The target was the ZAD domain-containing protein of Parnassius mnemosyne.

Target sequence: MAYFSEICRICLCDNVRMYVLKKTGLENLYKTLTNSFMDEDEEPIIICFTCHARLIRCRTLQQQAIESNAILEQLLAGGSMVLSVPSIKTYKSPS

Starting minibinder sequence: MNEEVQFVLEEYADMFVESMEFYAEDNEEEGVEFDLSEAFQMLEYFMDELSEELEGLAKYNPEVDKEEVEETLRERRRRFREVVREVEREYRNR

In silico complex, binder last:
């Protein structure tokens, strides 16, 4: 039986702590970042702990961007001619 | 303190806690003991990335004091070590 060293799907490193992507709750984010449209049921996606942390940071930015876009869409749909965006700090309350 | 520096510090603090909690949960699910030496090695990877990011901010923002950045990094390392020990303690009480 042949065994393969675990290799991080994002940075290709080995020999560090690895996680199964599905266990992290970040699989949807990963699929968005890789523009993946395939179901990868056959092999679990493995990522190292640093890429796990990087995905957490990316999720934070994604959530911020989604919130900002929703605010702008509401302002435009409300008929406001002025693209006056409230202070970003008001909308940056931590998770 | 510079708002960009503060944002990065808060982001890393939240991220590190979540990362260490996941490490403990993953170990529990796999029946693997919490390895304190491994956790401190992971902490050093996080500190290296935080240091690089803050040093980058200081390079391009003259109002960011480099000596203050070094002091802040030492303080955050102490906080992250406390996080590691708290997560380990919670793991042992499960």
């Amino acid at each position: 039986m042949a065994y393969f060293s675990e290799i991080c799907r994002i940075c290709l490193c080995d020999n560090v702590r690895m996680y199964v992507l599905k266990k992290t709750g970040l699989e949807n984010l990963y699929k968005t970042l890789t523009n993946s449209f395939m179901d990868e049921d056959e092999e679990p996606i493995i990522i190292c702990f640093t890429c796990h942390a990087r995905l957490i940071r990316c999720r934070t930015l994604q959530q911020q961007a989604i919130e900002s876009n929703a605010i702008l869409e509401q302002l435009l749909a409300g008929g406001s001619m002025v693209l006056s965006v409230p202070s970003i700090k008001t909308y940056k309350s931590p998770s | 303190m510079n708002e960009e520096v503060q944002f990065v510090l808060e982001e890393y603090a939240d991220m590190f806690v979540e990362s260490m909690e996941f490490y403990a949960e993953d170990n529990e699910e796999e029946g693997v003991e919490f390895d304190l030496s491994e956790a401190f090695q992971m902490l050093e990877y996080f500190m290296d990335e935080l240091s690089e990011e803050l040093e980058g901010l200081a390079k391009y923002n003259p109002e960011v004091d480099k000596e203050e950045v070094e002091e802040t990094l030492r303080e955050r390392r102490r906080r992250f070590r406390e996080v590691v020990r708290e997560v380990e303690r919670e793991y042992r009480n499960r």

All structures were computer-generated models, and the effects on binding were predicted from them rather than measured.

The first round introduced D14K in helix 1 of the binder, where the aspartate had no stable contact with the target. Our calculations indicated that the mutation favored complex formation. The lysine found no stable partner either, so direct contacts did not explain the gain. The D14K design became the template, the best design so far, on which further mutations were made.

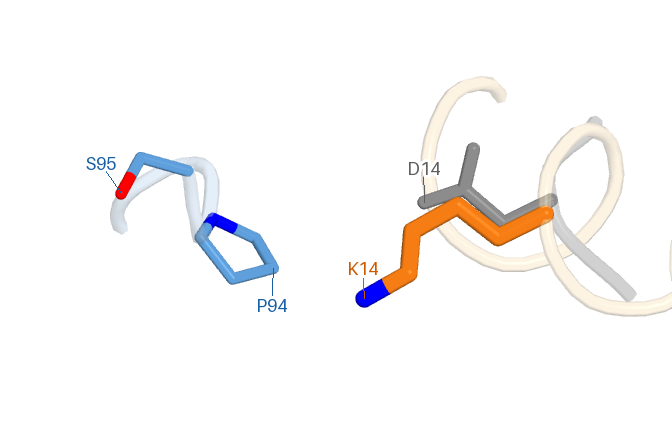
D14K is shown near target P94 and S95, with the old side chain in gray, the new one in orange and target residues in blue. Throughout, dashed lines are the polar contacts of just the one model drawn; the discussion ignores those that don't recur across predictions.

In round 2, Y91F removed the hydroxyl from a helix 3 tyrosine that did not engage the target. With Y91F, the modelled binder appeared to bind about as tightly as the template, which was retained. The phenylalanine also stayed out of the interface, probably explaining the tolerance.

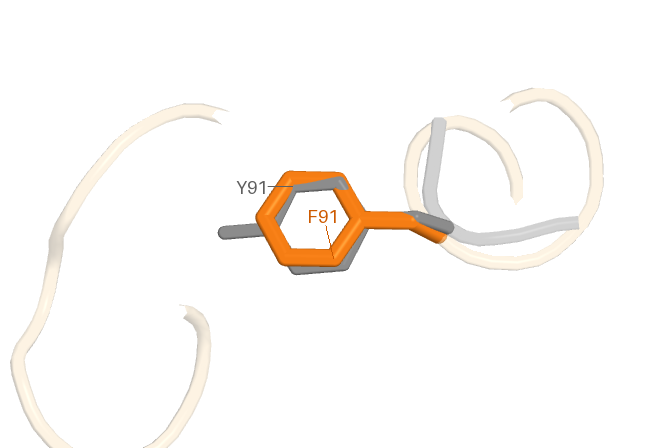
Y91F is shown with no target residue close enough to be drawn.

Round 3 tested Y45H in helix 2, where the tyrosine lay against target V16, F49 and T50. The predicted result was far poorer binding, and the mutation was discarded. Histidine still met target F49 and T50 but not V16, and binder E18 lost its contacts with target I56 and R59. The smaller ring may have filled this site less well.

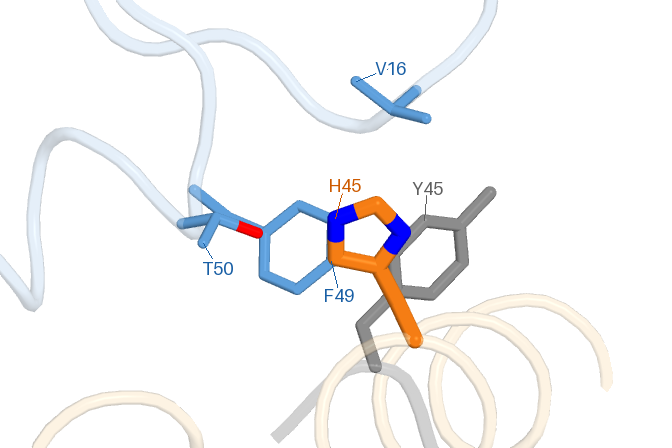
Y45H is shown with target V16, F49 and T50.

Round 4, E18I, replaced a helix 1 glutamate that touched target I56 and formed a salt bridge with R59. The calculations indicated a roughly neutral effect on complex formation, leaving the template unchanged. In a shifted pose, isoleucine rested on target A53, I56 and R57, and this broader nonpolar contact may have offset the lost salt bridge.

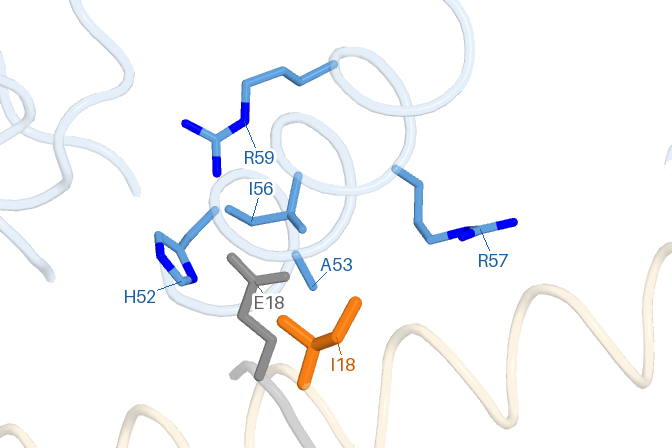
E18I is shown with target H52, A53, I56, R57 and R59.

Round 5 combined E10Y/K14R/F22I. Binder E10 and K14 had no persistent partners, whereas F22 sat among target Y19, K23, T24 and H52. With these mutations, the binder was predicted to bind far less tightly, and they were dropped. No reliable pose emerged, so neither the new contacts nor the responsible mutation could be identified.

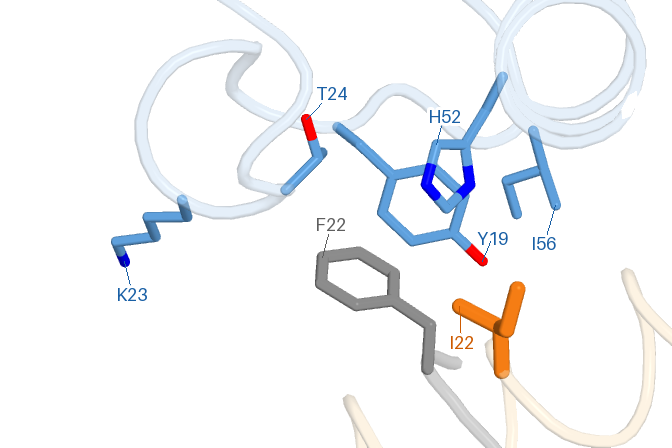
F22I is shown with target Y19, K23, T24, H52 and I56.

In round 6, E18D shortened the glutamate that reached target I56 and R59. The computed outcome was poorer binding, and the template stood. Aspartate kept the contact with target I56 but not the salt bridge to R59, suggesting that the charge was useful only with sufficient reach.

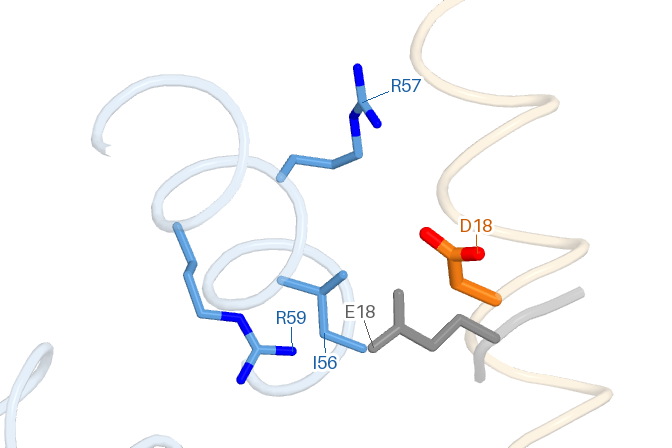
E18D is shown with target I56, R57 and R59.

Round 7 introduced E18H/Y45H/E49V. Binder E18 had engaged target I56 and R59, Y45 had covered target V16, F49 and T50, and E49 had formed a salt bridge with target R54. Our calculations indicated that the set strongly disfavored complex formation, and it was rejected. The pose moved and both salt bridges disappeared. Binder H18 touched target I56, H45 met target C13, V16 and F49, and V49 only grazed target T50 and R54. Given round 3, Y45H could have accounted for much of the loss.

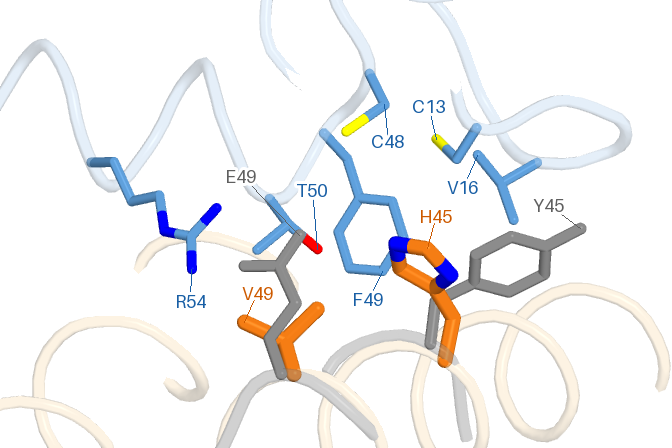
Y45H/E49V is shown near target C13, V16, F49, T50 and R54, with the old binder superimposed on the new pose.

Round 8 tested F7R/N27Q/E49S. Binder F7 had no regular partner, N27 hydrogen-bonded to target R17, and E49 paired with target R54. So mutated, the binder appeared in the models to bind about as tightly, and the template was kept. Binder R7 and S49 made no lasting contacts, while Q27 preserved the hydrogen bond, although other contacts with target R17 were lost. The salt bridge to target R54 seemed dispensable in this combination.

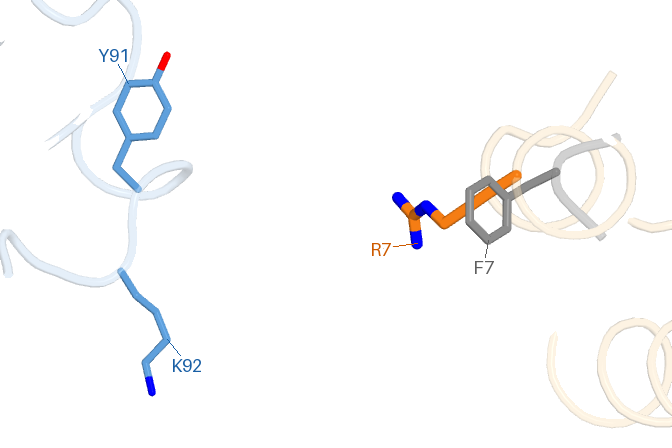
F7R is shown with target Y91 and K92.

In round 9, E38D shortened a helix 2 glutamate that lay against target R17 and paired with its charge. Predicted binding was essentially unaffected, and the mutation was not adopted. The binder repositioned, bringing its D38 and Q41 against target F49 and its V32 against target R17, which may have compensated for the missing salt bridge.

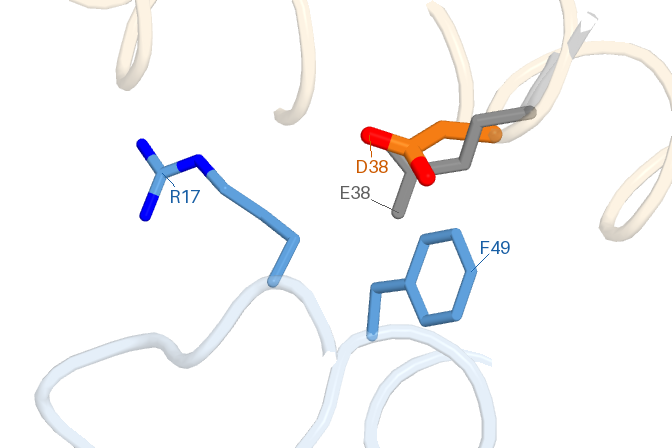
E38D is shown with target R17 and F49, the old binder overlaid on the new pose.

Round 10 combined M15V/Y23W/Y45R. Binder M15 had contacted target A53 and R57, Y23 had touched target R17, and Y45 had covered target V16, F49 and T50. The calculations found the set roughly neutral toward complex formation, so the template remained. Valine met target A53, I56 and R57, tryptophan stayed on target R17, and arginine retained only target F49. A long side chain may have replaced tyrosine better than histidine did, or the other mutations may have masked a cost.

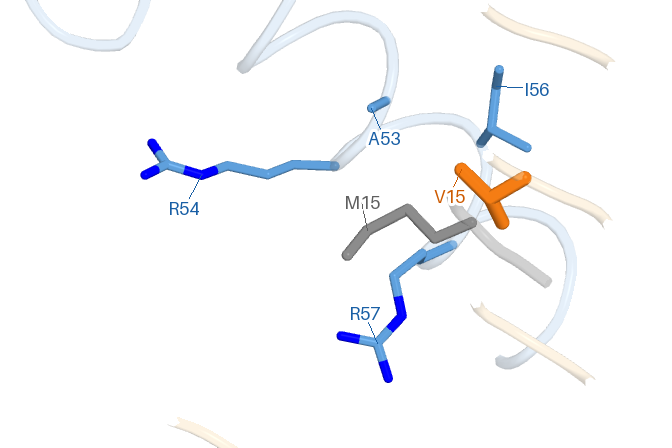
M15V is shown with target A53, R54, I56 and R57.

Round 11 introduced E11Y/E18Q/E49Y. Binder E11 had only brushed target R57 and T60, while E18 and E49 had formed salt bridges with target R59 and R54, respectively. With this set, the binder was expected to bind much less tightly, and it was set aside. Binder Y11 leaned on target R57, Q18 scarcely reached target I56, and Y49 touched target T50 and R54, hydrogen-bonding to the latter. Removing several negative charges beside an arginine-rich surface plausibly outweighed the added packing.

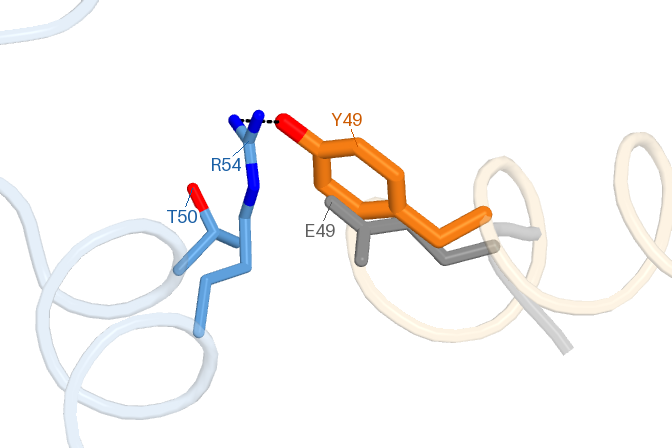
E49Y is shown with target T50 and R54.

In round 12, E3H replaced a glutamate near the start of helix 1 that made marginal contact with target T90. The prediction was far poorer binding, and the glutamate was kept. Histidine had no stable partner, and binder E18 lost its salt bridge to target R59. The local contacts did not explain so large an effect.

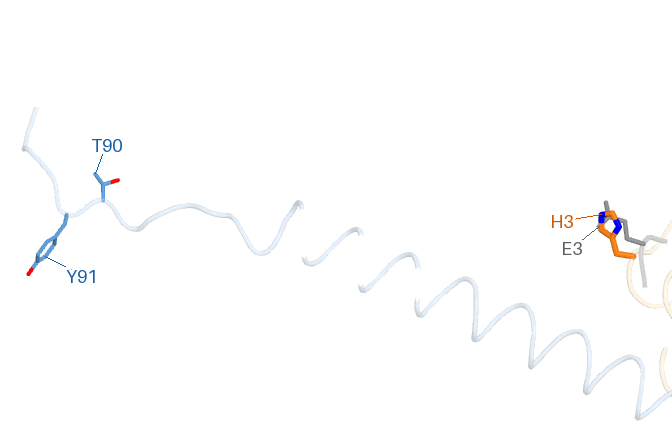
E3H is shown with target T90 and Y91.

Round 13 tested F22L, removing the helix 1 ring that nestled among target Y19, K23, T24 and H52. Our calculations indicated that this strongly disfavored complex formation, and it was not carried forward. Leucine reached only target Y19 and H52, and the salt bridge from binder E30 to target K23 was lost. Hydrophobicity alone seemed insufficient at a site that probably suited a broad, flat ring.

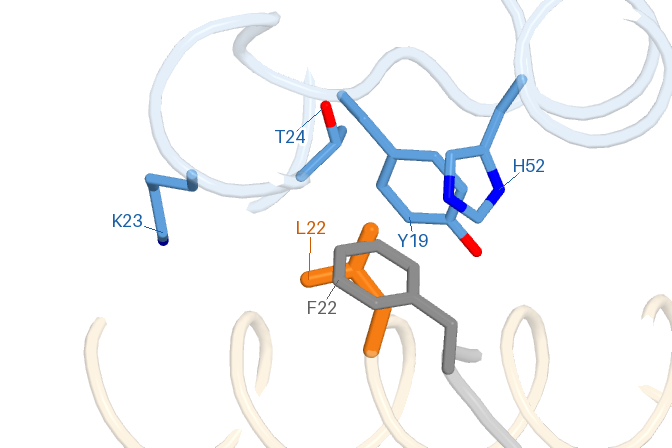
F22L is shown with target Y19, K23, T24 and H52.

Round 14 combined F22T/Y45H/E53D, altering that same ring, the tyrosine over target V16, F49 and T50, and a glutamate paired with target R57. With these mutations, the modelled binder appeared to bind far less tightly, and the template stood. Threonine touched only target Y19 and H52, histidine met target F49 and hydrogen-bonded to T50, and aspartate merely skimmed target R54. Shrinking both aromatic residues probably contributed, consistent with rounds 3 and 13.

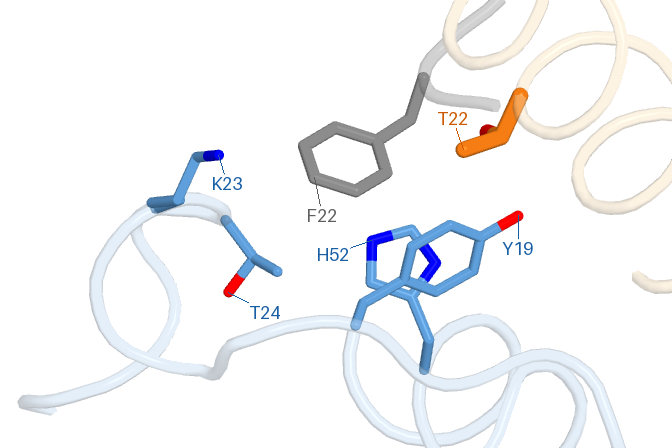
F22T is shown with target Y19, K23, T24 and H52.

In round 15, F22Y added a hydroxyl to the ring facing target Y19, K23, T24 and H52. Computed binding was essentially unaffected, and phenylalanine was retained. Tyrosine kept these contacts except that with target K23, supporting the inference that the aromatic ring mattered.

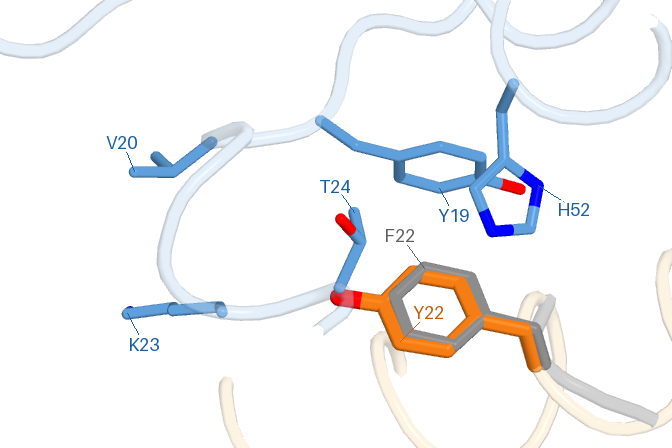
F22Y is shown with target Y19, V20, K23, T24 and H52.

Round 16 tested E18Q alone, neutralizing the glutamate beside target I56 and R59. The calculations indicated that it disfavored complex formation, and it was discarded. Glutamine still touched target I56 but could not form the salt bridge. Its similar length pointed to lost charge as the cause, without the extra packing that isoleucine had supplied.

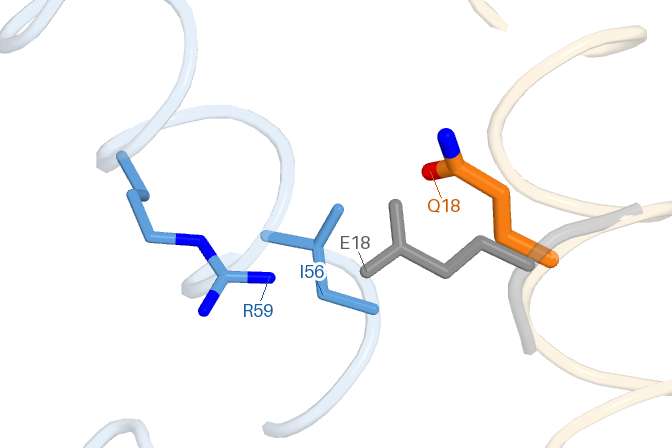
E18Q is shown with target I56 and R59.

Round 17 introduced E3D/E29V/E49D. Binder E3 and E29 had lightly touched target T90 and K23, respectively, and E49 had paired with target R54. With this set, the binder was predicted to bind less tightly, so the template was unchanged. Binder D3 had no stable partner, V29 still grazed target K23, and D49 kept the salt bridge. Binder Y45 lost contact with target T50, but these small differences did not clearly explain the decline.

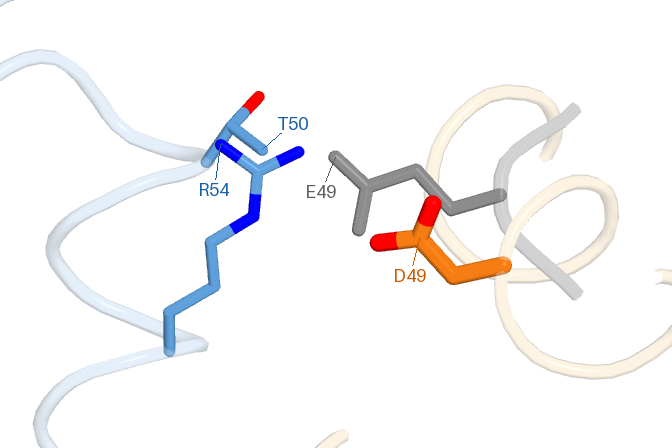
E49D is shown with target T50 and R54.

Round 18 combined F7L/M42V/E49S. Binder F7 had no consistent contact, M42 rested on target F49, and E49 paired with target R54. The predicted result was improved binding, and this design became the template. Leucine remained unengaged, valine stayed on target F49, and serine lay against and hydrogen-bonded to target R57. The pose shifted, bringing binder E11 and M15 onto target T60 and binder E38 onto target F49. Smaller helix 2 side chains may have let the binder settle differently, but no single mutation could be credited, and E49S had also belonged to the neutral set of round 8.

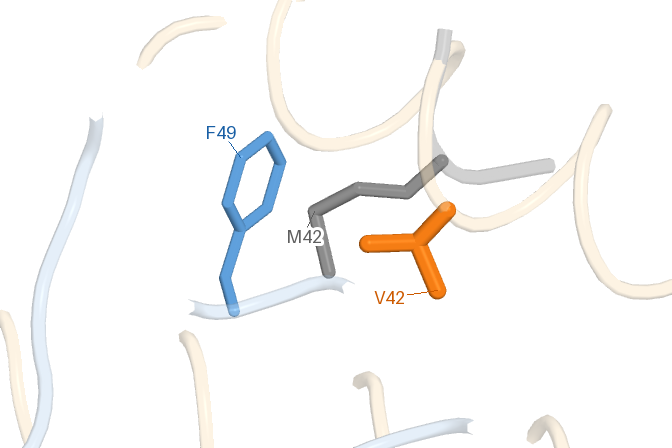
M42V is shown with target F49, the old binder superimposed on the new pose.

The best design overall carried F7L/D14K/M42V/E49S, had a confidently modelled interface, and was predicted to bind better than the starting design.

Final sequence: MNEEVQLVLEEYAKMFVESMEFYAEDNEEEGVEFDLSEAFQVLEYFMDSLSEELEGLAKYNPEVDKEEVEETLRERRRRFREVVREVEREYRNR

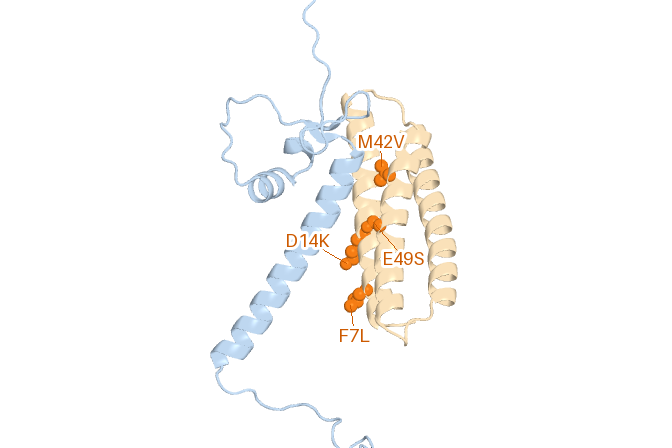
The whole final complex is shown with the target in pale blue, the binder in pale orange and the side chains that differ from the start as orange spheres.

Taken together, the predictions favored an aromatic ring at binder position 22, against target Y19, T24 and H52. At position 18 they favored a glutamate reaching target R59, with isoleucine a comparable alternative. Helix 1 also supplied the acidic D26, E29 and E30 for target K23, D26 and N27 for target R17, a Y12 hydrogen bond to target R57, and the nonpolar M15 against target I56, R57 and T60. On helix 2, the best model placed E38, Q41 and V42 on target F49, the aromatic Y45 and F46 on target A53 and R57, and the small, polar S49 beside target R57. Lysine was preferred to aspartate at binder position 14, and glutamate to histidine at position 3, for reasons the contacts did not reveal. The predictions argued against nonaromatic residues at binder position 22, histidine at 45, aspartate or glutamine at 18, and the joint removal of several glutamates facing the target's arginines.